The target was an OmpR/PhoB-type domain-containing protein from Enterococcus.

Target sequence: MYALGILSDKQTIQKNEQERLFTDFDIQIYDLENVDLTTLQGIVLHKNEHIQIEKLFQWLIKFRENPIKPIWILTDEPLGKEKVIYLKLGVIGFLLESDSFDEIAWTIKNGLSCMTIGQNHSFCLEPSSLAVQIANKKITLTRLEYSLLDYLYASENKVRTYEEIAKYLWSKEKLVPKYRVANLVFHIRQKIKMVHPKYVDMIKTVHSKGYSLNLSEQTNK

Starting minibinder sequence: MPPKTREELLDIAYLEHLIERVRDGHQDNPQFLALLDQFIANSQVDGEFDDDDAQDFFQFLFKASEELGQGLLQNEEIYNFTDEEFQAYLDSLQ

Modelled complex:
Amino acid sequence: MYALGILSDKQTIQKNEQERLFTDFDIQIYDLENVDLTTLQGIVLHKNEHIQIEKLFQWLIKFRENPIKPIWILTDEPLGKEKVIYLKLGVIGFLLESDSFDEIAWTIKNGLSCMTIGQNHSFCLEPSSLAVQIANKKITLTRLEYSLLDYLYASENKVRTYEEIAKYLWSKEKLVPKYRVANLVFHIRQKIKMVHPKYVDMIKTVHSKGYSLNLSEQTNK
Amino acid sequence: MPPKTREELLDIAYLEHLIERVRDGHQDNPQFLALLDQFIANSQVDGEFDDDDAQDFFQFLFKASEELGQGLLQNEEIYNFTDEEFQAYLDSLQ
Repeated sequence: MYALGILSDKQTIQKNEQERLFTDFDIQIYDLENVDLTTLQGIVLHKNEHIQIEKLFQWLIKFRENPIKPIWILTDEPLGKEKVIYLKLGVIGFLLESDSFDEIAWTIKNGLSCMTIGQNHSFCLEPSSLAVQIANKKITLTRLEYSLLDYLYASENKVRTYEEIAKYLWSKEKLVPKYRVANLVFHIRQKIKMVHPKYVDMIKTVHSKGYSLNLSEQTNK
Repeated sequence: MPPKTREELLDIAYLEHLIERVRDGHQDNPQFLALLDQFIANSQVDGEFDDDDAQDFFQFLFKASEELGQGLLQNEEIYNFTDEEFQAYLDSLQ
């Protein structure tokens, strides 16, 4: 069940029917002001005549200092050019009170589901350009480098031996020495270091065995 | 002790050639050369490398670049040579 925090005025707290309807979408609603923020997976900021814009900005700034969560602005009227300001502050979308509940709920559900998958958006392989995008920066790879990284990604967190890697990359060669794999990994790590030094350890060396790709966030170190 | 396979001998020869290239490429860097000599001394058993030492050597290069500065590894030609260049090295050994 997804945990969704909502900032709204006290009048919307009386909408028990909406709480039941969100439960049908596997979403539990919490009052943003009365919940442990670390338990939330998404946030809705209700912009209306009772909530001052300064309070909205305070919340938006607060969330920029925390792990990425999807944030929506819910309004009674369509926003104009100020949408860009909210987007720059990390808002992913806008909801209208006049839209059907199903539209609002599916928009939120899809965003929550996508952000769970989107934990991997800090790492994205691009076959057409032979590149990897790591934390919004693009690193161009050779065909062999791309193929190795793609192979390790397909088996994320699993150790691939020198023999397995060599068989994948050089399937027509009978015997492939370890140095060819080690050299390839070295050059990938150098390219990552030049752009994102803190991500260089995502390729783990397993001494005498091979390598693995670990994309787990090191948030608690 | 069992005889080394062709693959193991190629791994060792590759490492020895890479060390030669790295030493020549950094001959004006005594701090790096001291680290390199320490790696060789710590890695060799009875004056010989094994087939896993190439993996360790690449990690050594990375760590050395952290200690001595990001510019240490800028010249990729030292570290990236073709199969033809390596075969020429092997032929020179007879």

All structures and binding outcomes described here were predicted by computation, and none was measured.

The first variant carried D11Q in binder helix 1, where Asp11 lay against target Pro177 and Lys178 and hydrogen-bonded to the backbone of Lys178 and Tyr179. It ranked about level with the starting design, which remained the template, the best design so far and the basis for further mutation. Gln11 touched target Leu184 instead, suggesting a different docking arrangement rather than a like-for-like replacement.

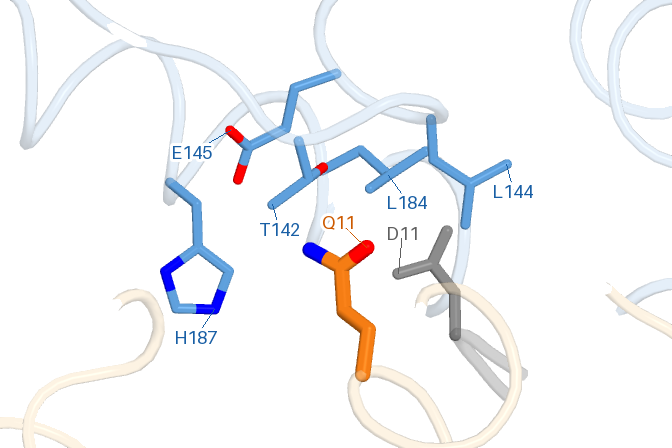
D11Q near target Thr142, Leu144, Glu145, Leu184 and His187, with the old binder laid onto the new pose (old side chain gray, new orange, target residues blue). Each close-up shows one of several predicted models, with close polar atoms joined by dashes; a bond that most other predictions lack is treated as absent in the text.

D11L replaced the same aspartate, and its hydrogen bonds to the target backbone, with a hydrophobic side chain. This variant underperformed in silico and could not be placed reliably on the target. Leucine cannot accept hydrogen bonds, so it may have left the target's backbone amides without a partner.

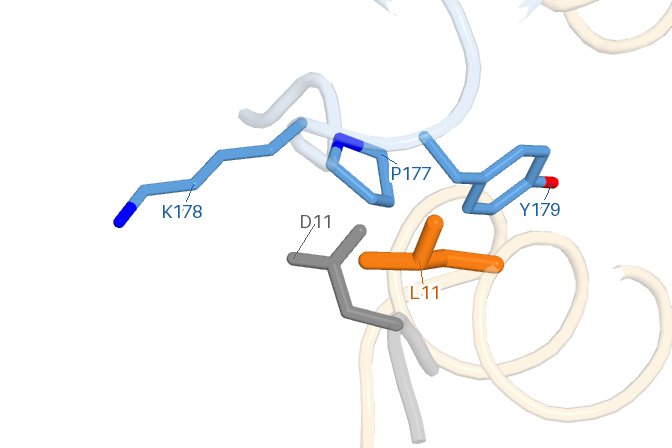
D11L laid onto the template's pose, beside target Pro177, Lys178 and Tyr179.

In binder helix 3, Q59D altered a glutamine that only grazed target Thr205. The variant ranked worse and was set aside. No dependable binding mode emerged, so there were no contacts to explain the decline.

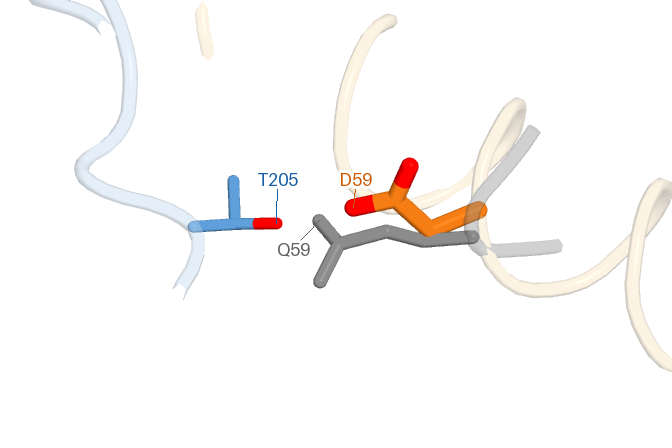
Q59D laid onto the template's pose, beside target Thr205.

A54I enlarged a helix 3 alanine that had no consistent contact with the target. It outperformed the template in silico by a wide margin and was carried forward. Ile54 rested against target Tyr179, and the binder shifted: its Gln55 gained hydrogen bonds to the backbone of target Val206 and Gly210, and its Phe62 reached target Gln190. The branched hydrocarbon probably filled a gap beside the tyrosine ring and seated the helix better.

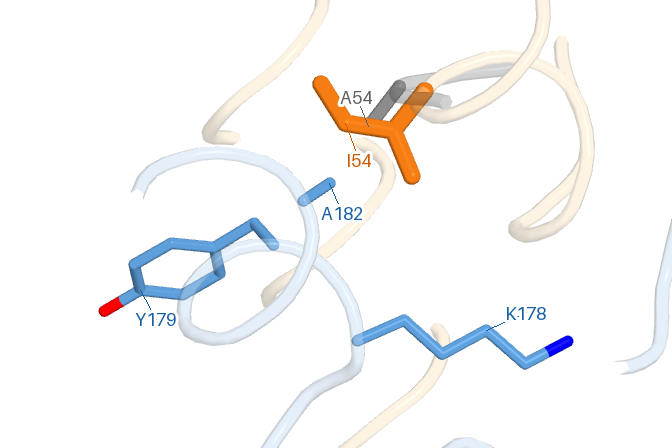
A54I with target Lys178, Tyr179 and Ala182.

Q59D was then made on the Ile54 template, in which binder Gln59 lay against target Thr205. The variant ranked better and became the template. Asp59 kept that contact, added a hydrogen bond to the threonine and formed a salt bridge with target Arg189. Given the earlier result for this mutation, the short carboxylate presumably helped only once helix 3 was suitably positioned.

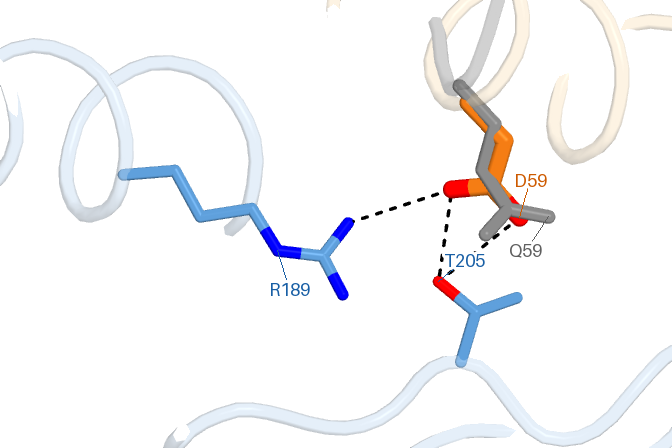
Q59D with target Arg189 and Thr205.

D11Q was also repeated, on a template whose Asp11 still held the backbone of target Lys178 and Tyr179. Here it ranked far worse, and its placement was uncertain. Glutamine is longer than aspartate and uncharged, and probably fitted those amides poorly. The starting design may have had less to lose from giving up this anchor.

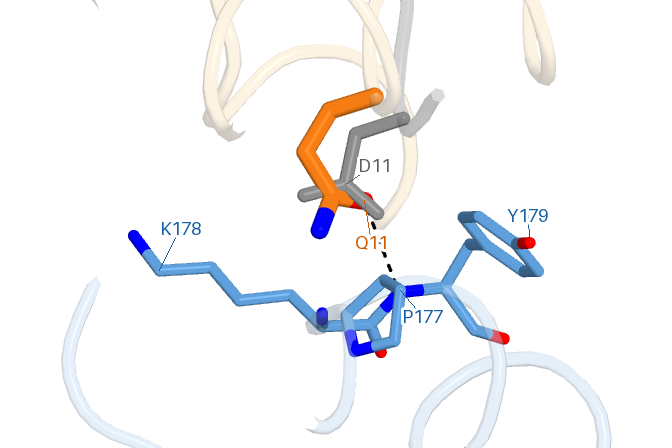
D11Q with target Pro177, Lys178 and Tyr179.

Q55K changed a helix 3 glutamine that touched target Tyr162 and Thr205 and hydrogen-bonded to Tyr162 and the backbone of Val206, Ser208 and Gly210. The variant underperformed heavily in silico. Lys55 retained only nonbonded contact with Tyr162, and binder Asp52 parted from target Ser208. An amide both donates and accepts hydrogen bonds, whereas a lysine side chain only donates, which likely made it a poor match for this network.

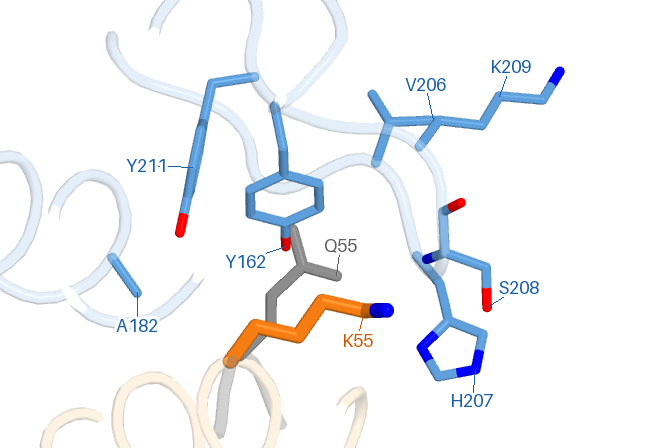
Q55K with target Tyr162, Ala182, Val206 to Lys209, and Tyr211.

The mutation E7M replaced a helix 1 glutamate lying along target Leu175 and Pro177. The ranking was essentially unchanged, and the template was kept. Met7 touched both residues as well as target Val176, while binder Asn80 lost contact with target His187. Extra hydrophobic surface on this loop appeared to bring no net benefit.

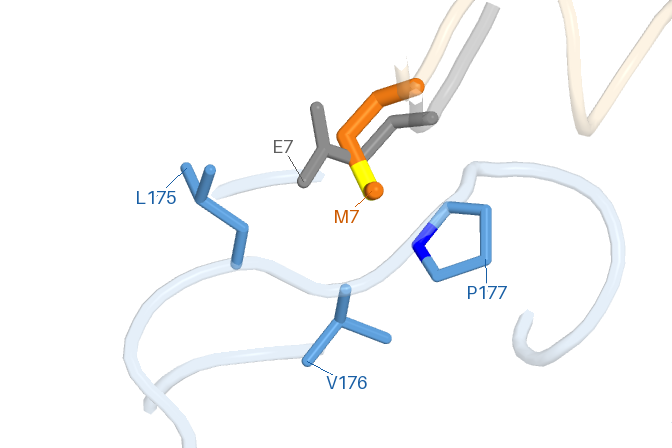
E7M with target Leu175, Val176 and Pro177.

Q55Y put an aromatic ring in place of the binder glutamine that linked target Tyr162 to the backbone around Ser208. It ranked worse than the template. Tyr55 contacted target Tyr162, Lys178, Val181, Ala182 and Tyr211 and hydrogen-bonded to the Lys178 backbone, but the original hydrogen bonds disappeared, and binder Asp52 again left target Ser208. The new packing seemed to compensate only partly for the lost polar network.

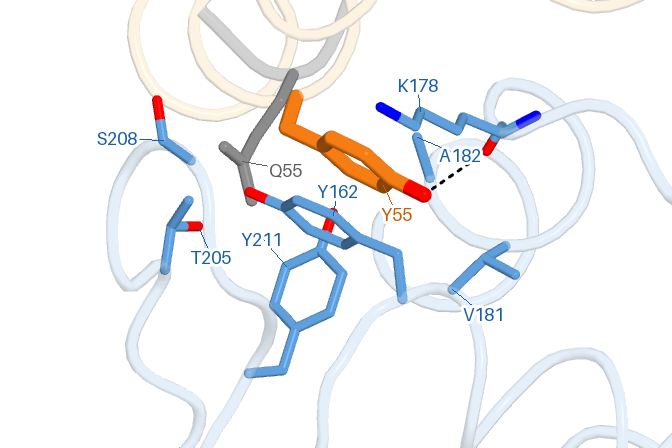
Q55Y with target Tyr162, Lys178, Val181, Ala182, Thr205, Ser208 and Tyr211.

In the D52P variant, proline replaced a helix 3 aspartate that formed a salt bridge with target Lys178 and a hydrogen bond with target Ser208. The design ranked far worse, and no reliable complex was predicted. Proline lacks an amide hydrogen and restricts the backbone, so beyond removing those contacts it may have distorted the helix carrying much of the interface.

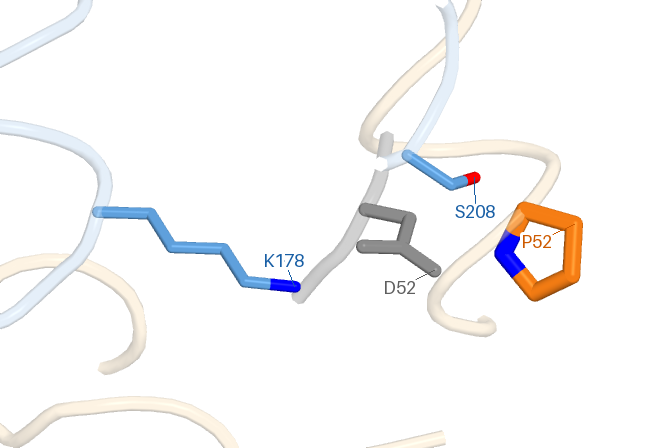
D52P laid onto the template's pose, beside target Lys178 and Ser208.

D59S removed the binder carboxylate that paired with target Arg189 and hydrogen-bonded to target Thr205. In silico, the variant underperformed, so Asp59 stayed. Ser59 made neither interaction and merely brushed the threonine, consistent with a need for the aspartate's charge and reach in this template.

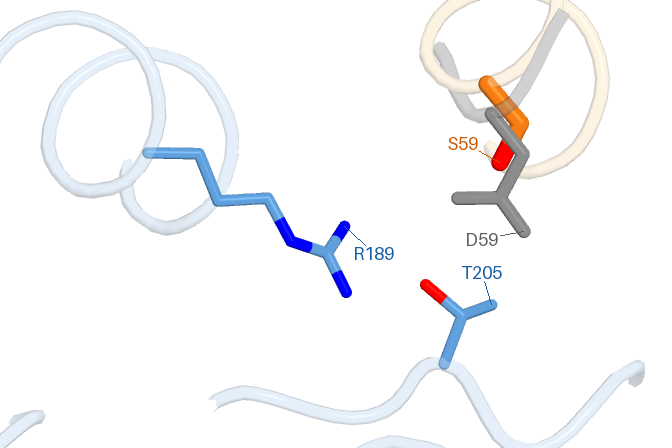
D59S with target Arg189 and Thr205.

D11W introduced an indole where binder Asp11 met target Pro177 and the backbone of Lys178 and Tyr179. The result ranked far worse than the template and had no well-defined binding mode. Tryptophan was probably too bulky for the site and, like leucine, offered the backbone amides no acceptor.

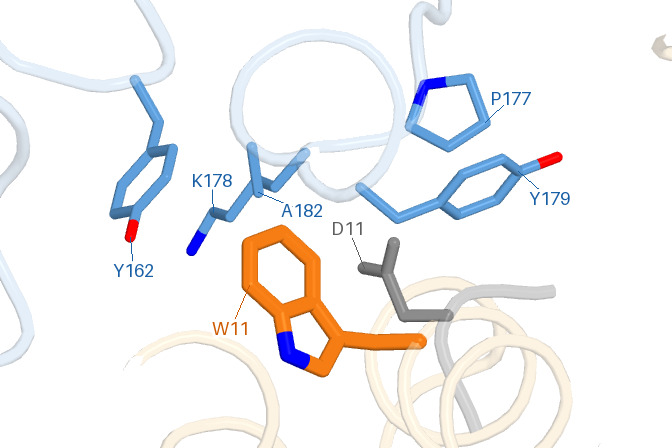
D11W with target Tyr162, Pro177, Lys178, Tyr179 and Ala182.

N80S shortened a binder loop residue that rested on target His187. The variant ranked on a par with the template and was not adopted. Ser80 scarcely reached the histidine, which suggested that this contact contributed little.

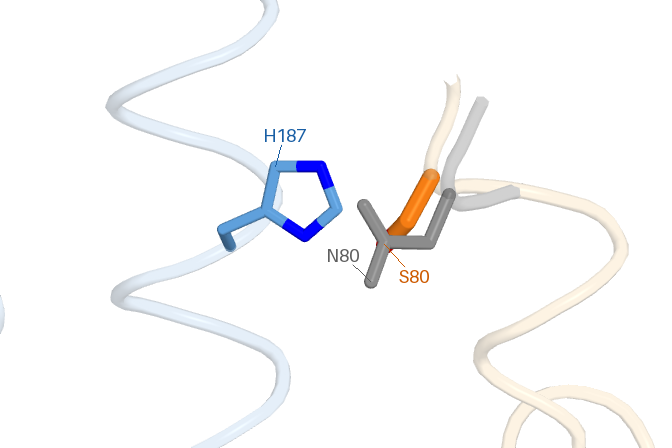
N80S with target His187.

In helix 1, L10F exchanged a binder leucine seated against target Pro177 for a larger, aromatic residue. It underperformed markedly in silico. Phe10 kept that contact and added target Leu175, while binder Asn80 separated from target His187. These changes did not explain the drop, since E7M had tolerated the same loss, although the rigid ring may have fitted the loop less well.

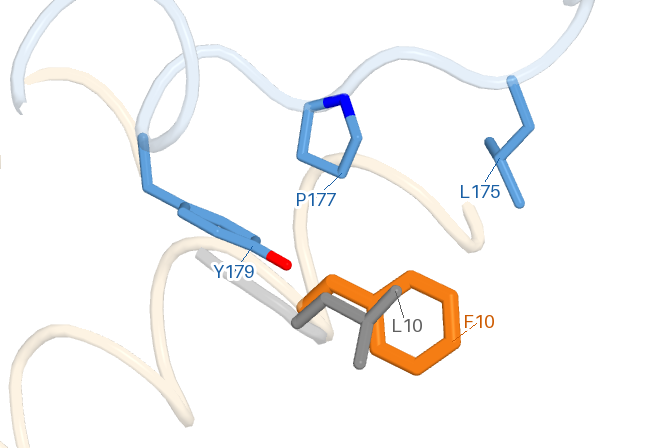
L10F with target Leu175, Pro177 and Tyr179.

E7Q neutralized the binder glutamate beside target Leu175 and Pro177. Its rank was comparable to that of the template, which was retained. Gln7 stayed against Leu175 and hydrogen-bonded to the backbone of target Val176, but no longer touched Pro177. Together with E7M, this implied that the charge at binder position 7 was dispensable.

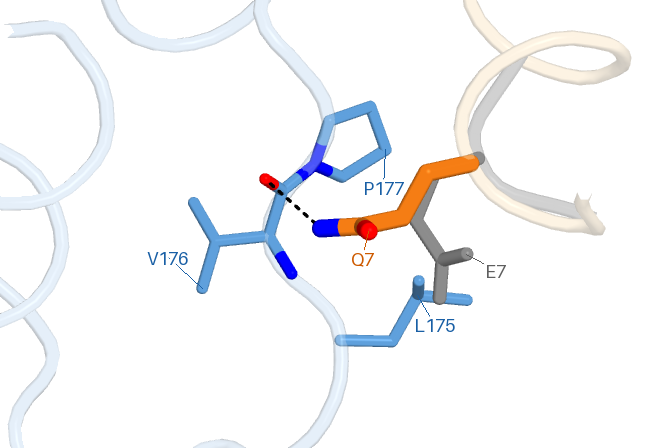
E7Q with target Leu175, Val176 and Pro177.

D52W substituted tryptophan for the binder aspartate that bridged to target Lys178 and hydrogen-bonded to target Ser208. The variant roughly matched the template in silico and was not carried forward. Trp52 lost both polar interactions but spread across target Tyr162, Lys178, Ser208 and Lys209. Broader packing plausibly made up the difference, which also pointed to the backbone as the source of the proline penalty.

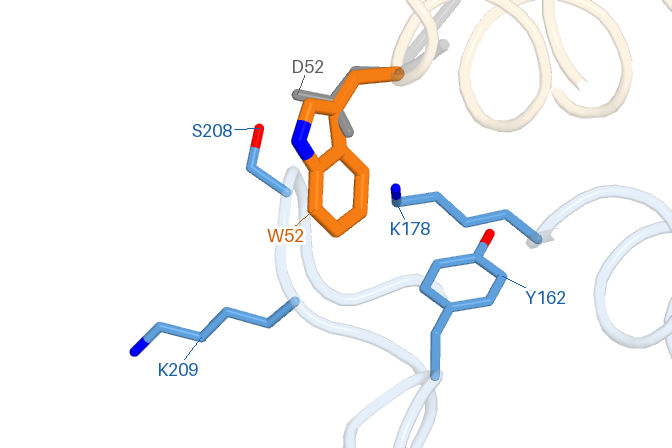
D52W with target Tyr162, Lys178, Ser208 and Lys209.

F58Y added a hydroxyl to the helix 3 phenylalanine that lay on Ala182, Asn183 and Phe186 of a target helix. This variant outperformed the template in silico and replaced it. Tyr58 preserved the ring's contacts and hydrogen-bonded to Asn183, while binder Gln55 came against target Tyr211. The gain probably arose from engaging a polar neighbor without sacrificing aromatic packing.

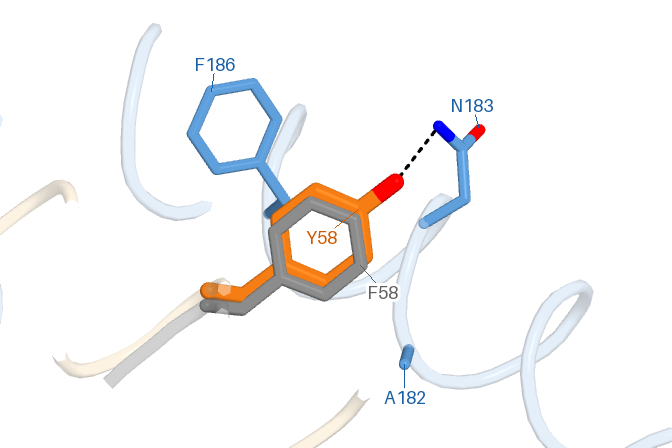
F58Y with target Ala182, Asn183 and Phe186.

On the Tyr58 template, I54A restored alanine in place of the binder isoleucine that touched target Tyr179. The reversion ranked far worse and was rejected. Ala54 made no lasting contact with the target, and added packing between binder Asp51 and target Lys178 evidently did not compensate. Hydrophobic bulk at position 54 thus appeared to matter even with Tyr58 and Asp59 present.

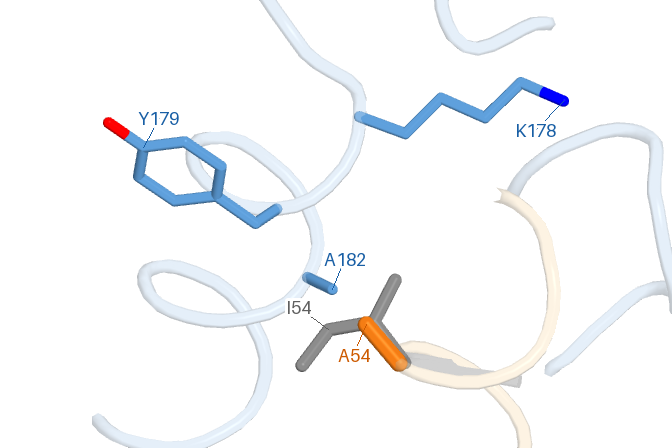
I54A with target Lys178, Tyr179 and Ala182.

The best design overall combined A54I, F58Y and Q59D. It ranked far better than the starting design, and its interface was predicted with confidence.

Final minibinder sequence: MPPKTREELLDIAYLEHLIERVRDGHQDNPQFLALLDQFIANSQVDGEFDDDDIQDFYDFLFKASEELGQGLLQNEEIYNFTDEEFQAYLDSLQ

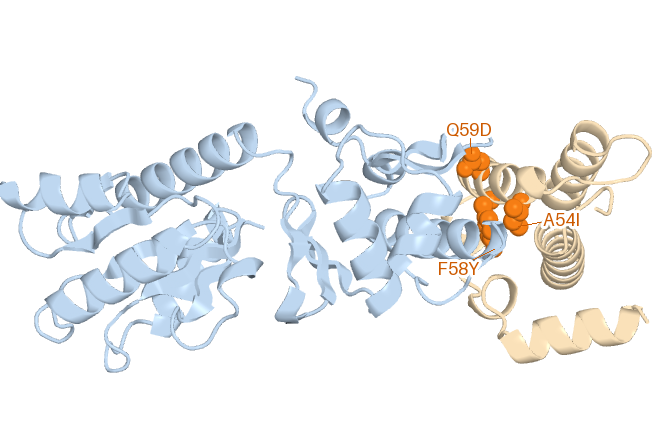
The whole final complex, with the target pale blue, the binder pale orange and the side chains that differ from the start as orange spheres.

Against this target, the predictions favored an interface carried mainly by binder helix 3. There they preferred a branched hydrophobic residue at position 54 against target Tyr179, and glutamine at 55 to hydrogen-bond with target Tyr162 and the backbone around Ser208. Tyrosine suited position 58, covering target Ala182 and Phe186 while bonding to Asn183. Aspartate at 59 paired with target Arg189 and Thr205, but helped only with Ile54 in place. In binder helix 1, the predictions favored aspartate at 11, facing the backbone of target Lys178 and Tyr179, and leucine at 10, against target Pro177.

Binder positions 7 and 80 tolerated the mutations tried, and position 52 accepted either aspartate or tryptophan. Binder Leu61, Phe62, Leu73 and Tyr79 also surrounded target Phe186, and binder Tyr14 and Phe86 flanked target Tyr179, but their contributions were not tested. For predicted binding, the binder residues to avoid were phenylalanine at 10, glutamine, leucine or tryptophan at 11, proline at 52, alanine at 54, lysine or tyrosine at 55, and serine at 59.